# Mutating a nanobody against a phage protein

The target is a phage protein: MTETTQNTDNLLDLTKITEPFDLATALHYMKENGEFIRCKNASNDFYMYRDVQKRPVVINGRRQFKDVETVWAFNQWGGTTTTINVTDLFNQEFYIMKFDAEGNPNWADPSSEHRE

The starting nanobody, numbered sequentially along its chain: QVQLVETGGGLVQAGGSLRLSCATSGFTFSIFSTGWYRQAPGKERELVASIILGRRTNYADSVKGRFTISRDNAKNTISLEMNSLKPDDTAVYYCNIKLFESGLKDNWGQGTQVTVSS

All structures and binding outcomes here come from computation, not from experiment.

## CDR2 and its neighbouring loops

According to the prediction, combining F29V, S50R and L104I makes the binder worse at holding the target. In the starting design, our first template, S50 in CDR2 hydrogen-bonds to the backbone of target A101, while F29 in CDR1 and L104 in CDR3 only graze target Q53 and Y47, respectively. The variant cannot be placed reliably on the target. Arginine may be too long to replace the serine, but the mutations cannot be judged separately.

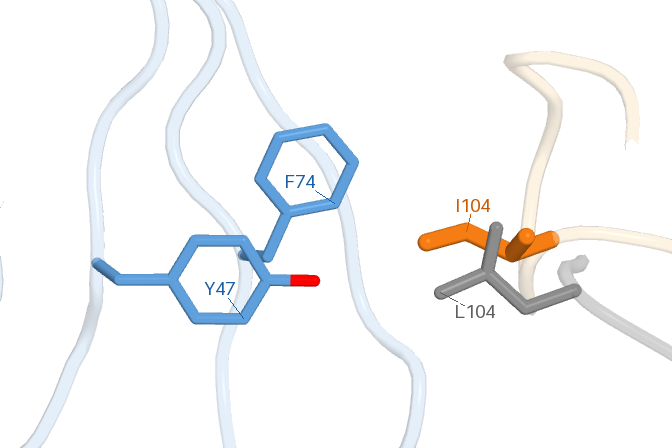
L104I beside target Y47 and F74, with the old side chain gray, the new one orange and target residues blue. Throughout, dashed lines are the polar contacts of just the one model drawn; a bond that most other predictions lack is treated as absent in the text.

If you make S50Y, I52Q and L104V, predicted binding goes down sharply, and the binding geometry is again uncertain. In the template, S50 and I52 meet a target loop at A101 and G103. A bulky ring and a polar amide plausibly fit poorly so close to that backbone, though L104V may also contribute.

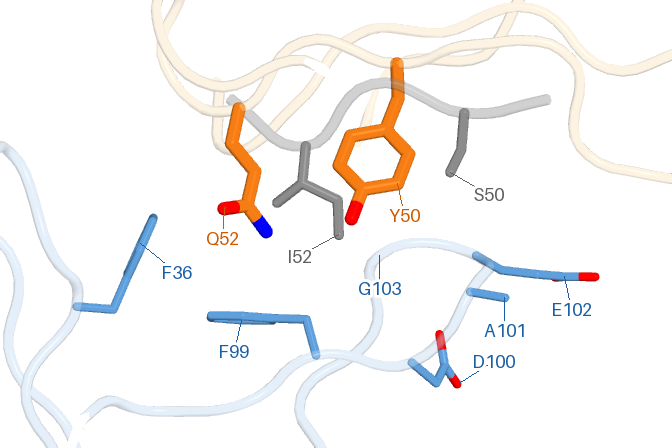
S50Y and I52Q beside target F36 and the loop from F99 to G103.

Predicted binding strength for the L53N and E101L variant seems higher than for the template. L53 rests against target F36 and Y49; asparagine keeps the F36 contact and adds a hydrogen bond to the backbone of target G34. In CDR3, E101 has no stable partner, whereas leucine settles against target W72 and F74, aromatic rings that suit a hydrocarbon side chain. Either gain could outweigh a lost contact between binder L47 and target E102. This variant becomes the template.

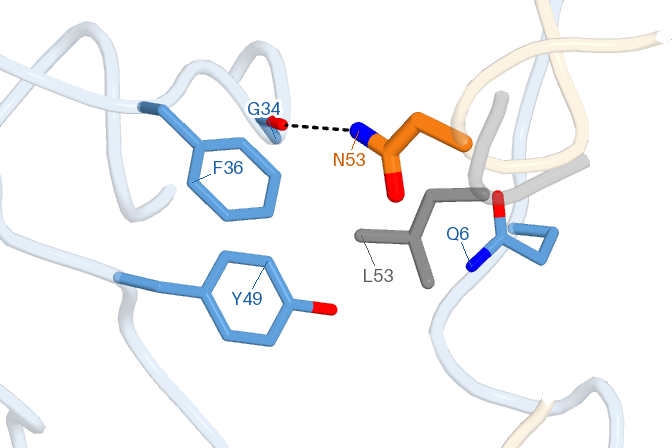
L53N beside target G34, F36 and Y49.

According to the prediction, I52V leaves the binder no better or worse at holding the target. Valine touches target A101 and G103 just as isoleucine does, so the extra carbon appears dispensable. The template is unchanged.

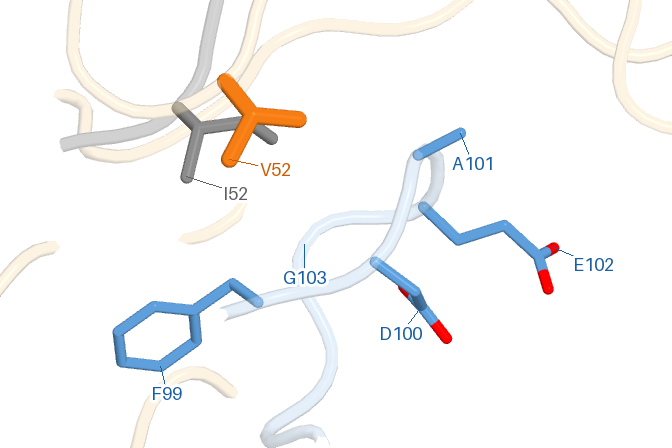
I52V beside the target loop from F99 to G103.

If you make N53I and L101R, modelled binding goes down. Isoleucine reaches target Y49, but its side chain cannot hydrogen-bond to target G34. Arginine only skims target W72 and T80, where leucine lay against W72 and F74. The binder shifts and finds other contacts, including a hydrogen bond from S30 to target D51, but these apparently do not repay the losses.

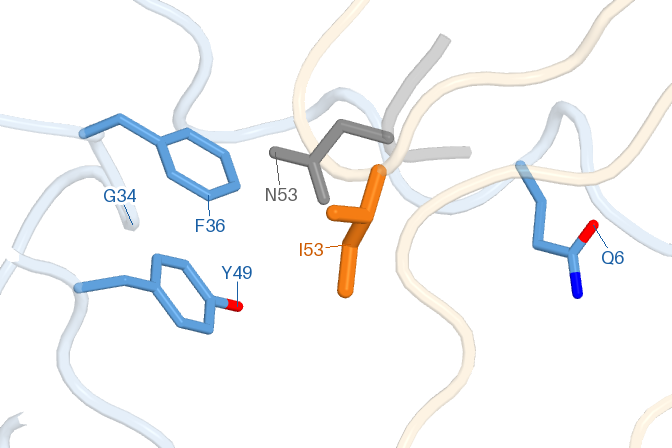
N53I beside target G34, F36 and Y49.

Computed binding strength for the S50Q, L101Y and L104R variant seems far lower than for the template. No dependable placement emerges, so the new contacts are unknown. The mutations put at risk the bond from S50 to target A101 and the fit of L101 against target W72 and F74, and they add a charge where L104 brushes target Y47, F99 and P105.

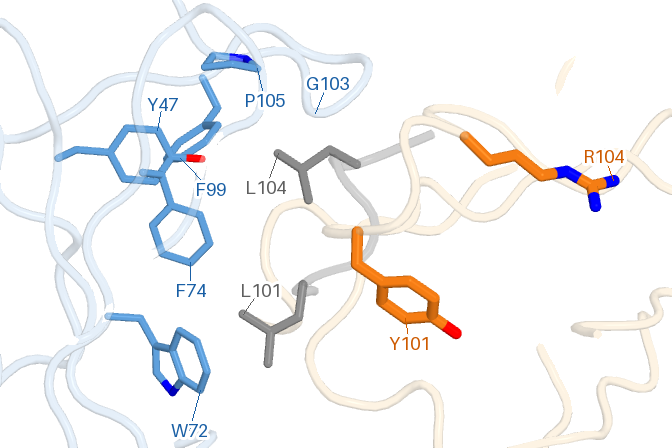
L101Y and L104R, laid onto the template's pose, near target Y47, W72, F74, F99 and P105.

## The rim and the aromatic patch

According to the prediction, F29S, S30R and I52V together leave the binder's hold about the same. Position 29 has no lasting contact either way, and valine preserves the contacts with target A101 and G103. R30 gains a hydrogen bond to target Y49 and a salt bridge with target D51, where serine had no steady partner. Such polar pairs may only repay the cost of shedding water. The template stays as it is.

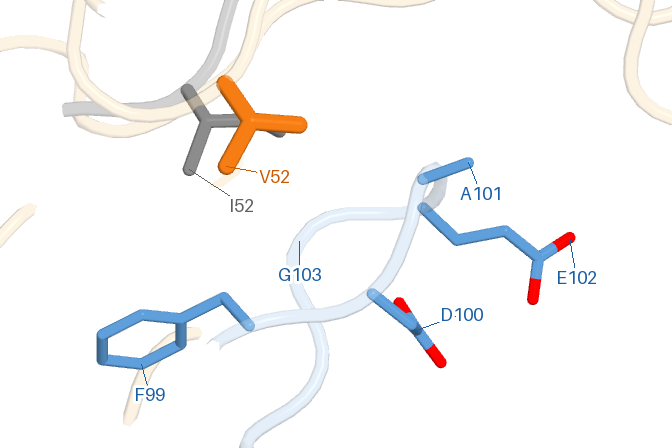
I52V near target A101, E102 and G103.

If you make G54N, R55K and F100W, expected binding stays put. Tryptophan extends the contact with target F36 and Y49 to Y47 and F74. However, lysine keeps only the contact with target L11, dropping arginine's hydrogen bonds to target N10 and the N33 backbone, and N54 loses glycine's faint contacts. Gains and losses may cancel, and none of these mutations is kept.

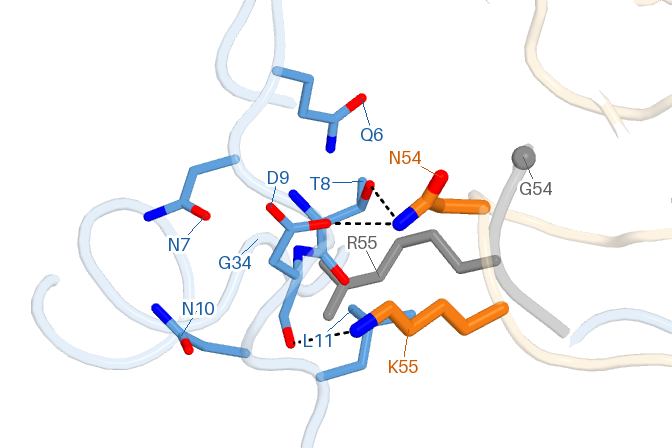
G54N and R55K beside target Q6 through L11 and G34.

Predicted binding strength for the R56S, F100L and S102P variant seems higher than for the template. The contacts do not readily explain this. Serine gives up arginine's salt bridge with target E35, its hydrogen bond to the target L12 backbone and its contacts with target L11 and L14. L100 meets target F36 and Y49 as phenylalanine did, and position 102 has no steady partner before or after. The binder shifts, and N53 gains a hydrogen bond to target Q6. Proline might stiffen CDR3, but its effect is not isolated. All three mutations enter the template.

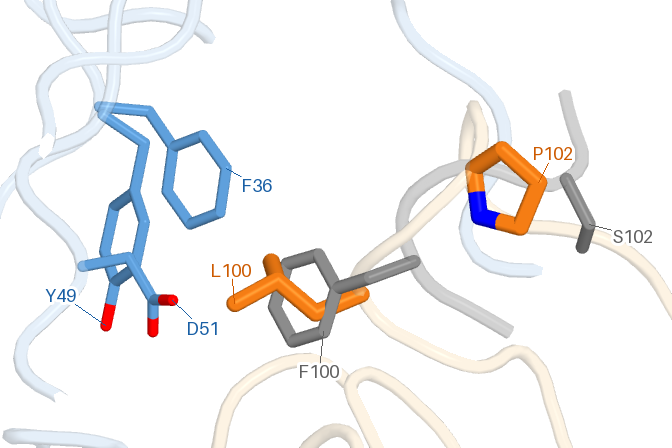
F100L and S102P with target F36, Y49 and D51.

## CDR1, CDR2 and the target's N-terminal stretch

According to the prediction, I31T with S33Y makes the binder far worse at holding the target. Threonine loses a light touch on target Q6, while tyrosine presses against target E102 and G103, which serine only grazed. The binder moves, and despite some new contacts, S30 and N53 lose their hydrogen bonds to target Q6. The large ring may be wedging the binder out of position.

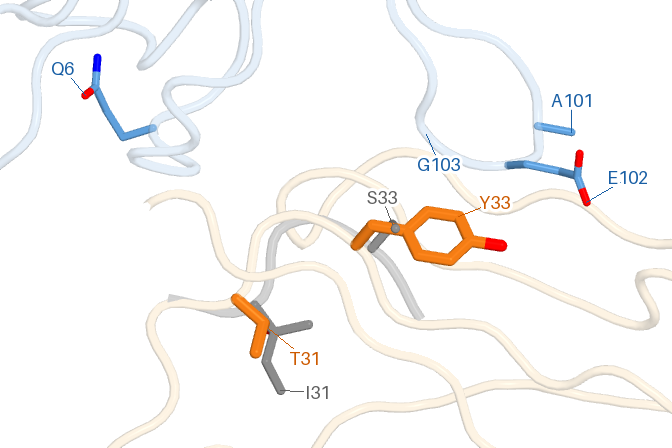
I31T and S33Y beside target Q6, A101, E102 and G103.

If you make F29S, I52V and G54K, predicted binding goes up. Serine drops a contact with target T4, valine keeps target A101 and G103 but releases E102, and lysine brushes target Q6, T8, D9 and L11, where glycine had no steady contact. Elsewhere, L100 gains target F74 while the hydrogen bonds to target Q6 disappear. F29S and I52V appeared in neutral variants earlier, which hints at G54K, but the template has changed since then. All three are carried forward.

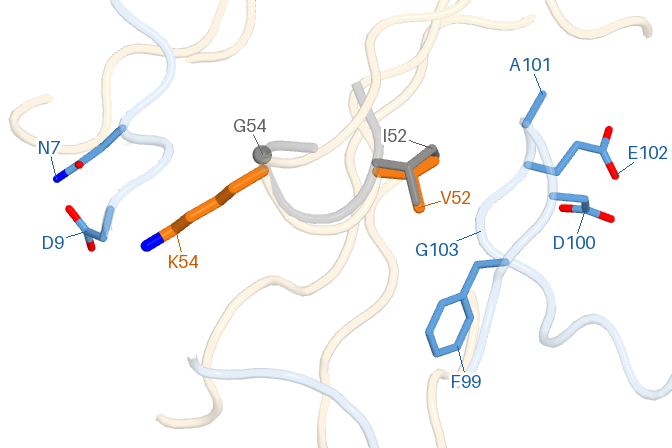
I52V and G54K with target N7, D9 and the loop from F99 to G103.

## The basic residues of CDR3 and CDR2

Modelled binding strength for the K98R and L100Y variant seems lower than for the template. Arginine keeps lysine's hydrogen bond to target N104, but bonds to the backbone of target G103 instead of lying against it. Tyrosine retains target F36 and Y49 while losing leucine's contacts with D51 and F74. Poorer packing at either position could account for the drop.

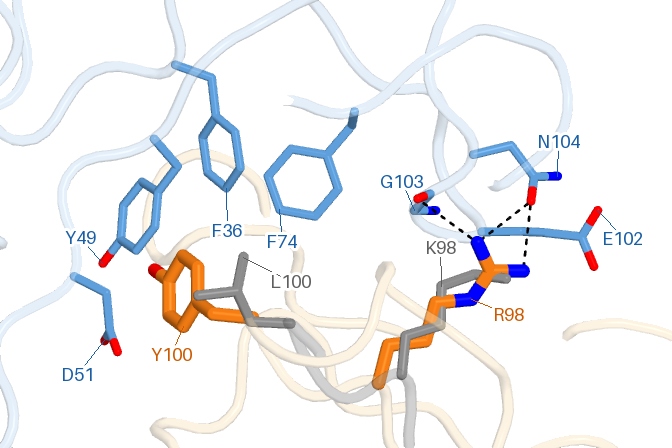
K98R and L100Y with target F36, Y49, F74, G103 and N104.

According to the prediction, K54F with R55S greatly weakens the binder's hold. In this template, R55 does what R56 once did: it lies along target L11 and L14, hydrogen-bonds to the L12 backbone and forms a salt bridge with E35. Neither new residue finds a stable partner, and as the binder shifts, L100 and L101 both leave target F74. Losing arginine's reach and charge is the likeliest cause, although K54F may share the blame.

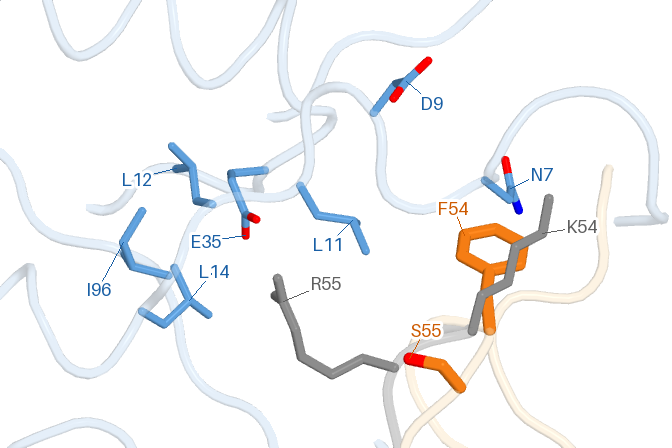
K54F and R55S near target D9, L11, L12, L14 and E35.

## Around target Y47, F36 and E35

If you make G103H in the binder, computed binding stays put. Glycine only skims target F74, G78 and T80, whereas histidine sits against target Y47 and F74 and hydrogen-bonds to Y47. The added contacts bring no clear benefit, perhaps because the loop pays a price for losing glycine. The template keeps G103.

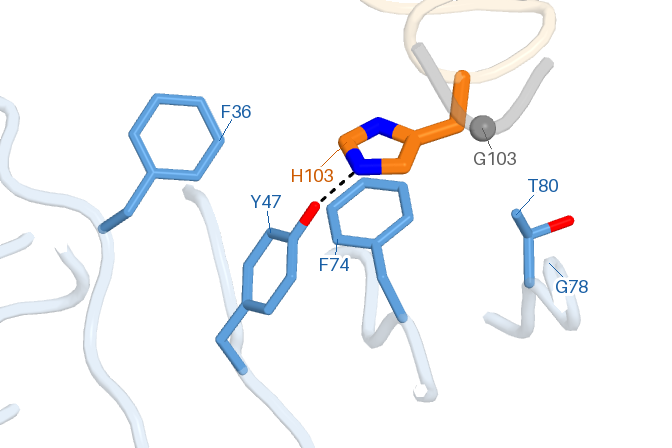
Binder G103H beside target Y47, F74, G78 and T80.

Predicted binding strength for the F32M variant seems level with the template. Methionine contacts target F36, F99 and G103 just as phenylalanine does, suggesting that this CDR1 site needs hydrophobic bulk more than a ring. F32 stays.

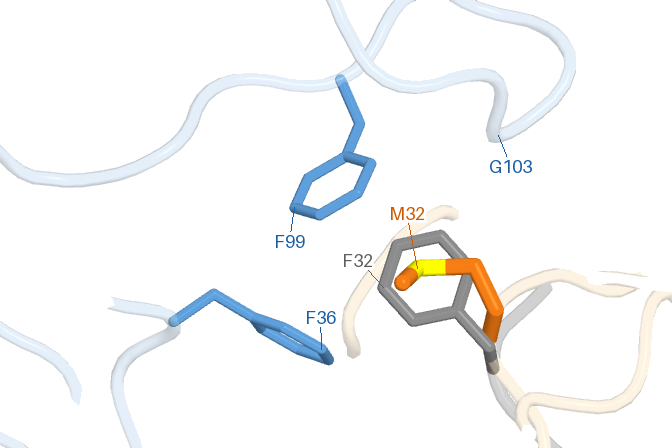
F32M among target F36, F99 and G103.

According to the prediction, R55H makes the binder neither better nor worse at holding the target. Histidine stays against target L11 and L14 and replaces the salt bridge to E35 with a hydrogen bond. The bond to the target L12 backbone goes, but the binder shifts and K54 gains one to the target N33 backbone. A salt bridge thus seems optional if packing and polar contacts remain. The template retains R55.

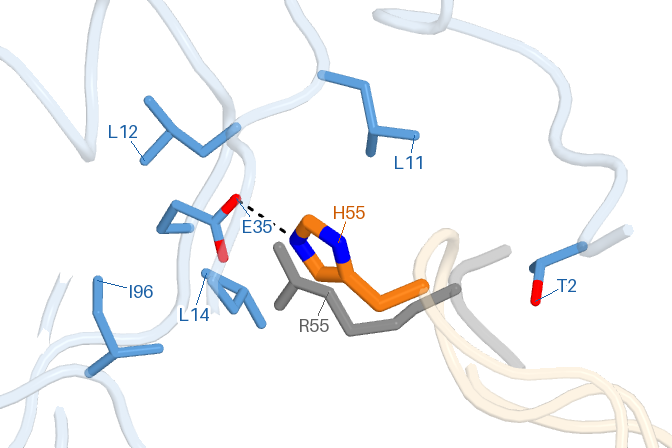
R55H beside target L11, L12, L14 and E35.

## CDR3 and CDR1 at the centre of the site

If you make L100I, predicted binding goes up. Leucine contacts target F36, Y49, D51 and F74; isoleucine keeps only F36 and Y49 as the binder repositions. The gain belongs to this mutation, yet the contacts do not explain it. Branching nearer the backbone may steady CDR3 or improve the fit against the rings. I100 joins the template.

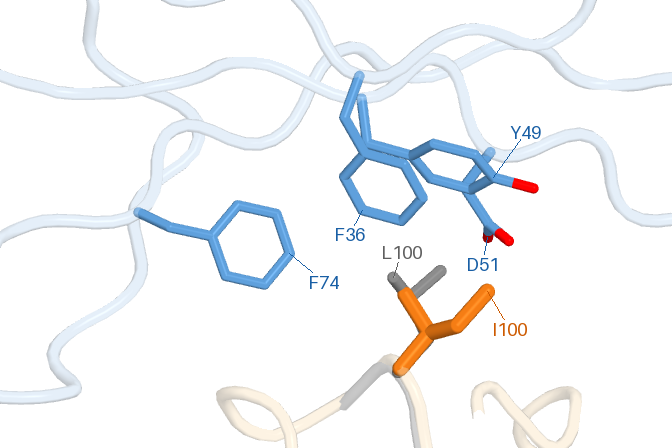
L100I beside target F36, Y49, D51 and F74.

Expected binding strength for the F32M and K98T variant seems lower than for the template. Methionine again preserves the contacts with target F36, F99 and G103. Threonine merely grazes target E102, losing lysine's contact with G103 and hydrogen bond to N104, and the binder shifts so that L101 leaves target F74. Since F32M alone was neutral on the previous template, the shorter side chain at 98 is the probable cause.

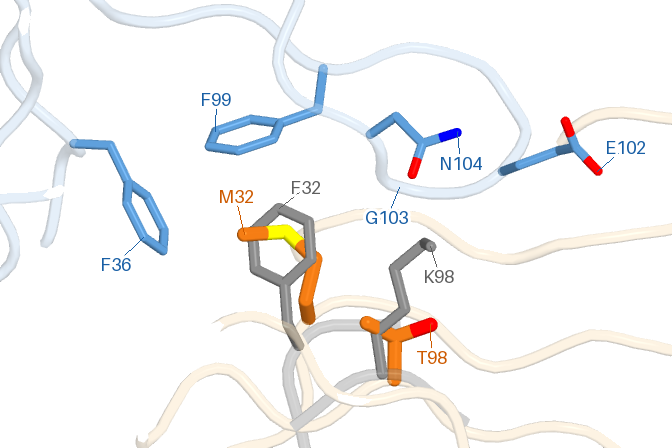
F32M and K98T with target F36, F99, E102, G103 and N104.

## What this target wants from a binder

The best design carries F29S, I52V, L53N, G54K, R56S, F100I, E101L and S102P. It is predicted to bind far better than the starting nanobody, with a confidently modelled interface.

Its sequence is: QVQLVETGGGLVQAGGSLRLSCATSGFTSSIFSTGWYRQAPGKERELVASIVNKRSTNYADSVKGRFTISRDNAKNTISLEMNSLKPDDTAVYYCNIKLILPGLKDNWGQGTQVTVSS

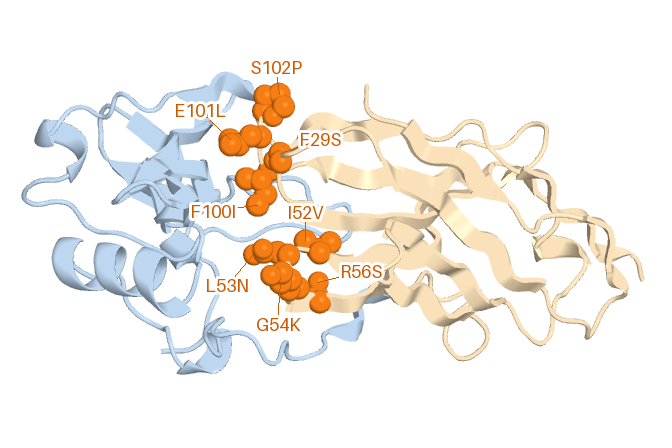
The final complex, with the target pale blue, the binder pale orange and side chains that differ from the start as orange spheres.

The predictions favor a close fit around the target loop from A101 to N104. The binder supplies it with a small hydrogen-bonding serine at 50, valine or isoleucine at 52 and lysine at 98, supported by framework residues Y37, L47 and N58.

They also favor hydrophobic side chains against the target's aromatic rings: phenylalanine or methionine at binder position 32 for target F36 and F99, isoleucine at 100 for target F36 and Y49, and leucine at 101 for target W72 and F74. At binder position 55, arginine or histidine can both lie against target L11 and L14 and make a polar contact with E35.

The predictions disfavor variants with bulky residues at binder positions 33 or 50, short ones at 55 or 98, or a charge at 101. These warnings all come from combined mutations; in particular, every change at 50 came with a replacement of L104, which finally rests against target F99, so both residues are worth preserving. Extra contacts alone, as at binder positions 30 and 103, do not ensure stronger predicted binding.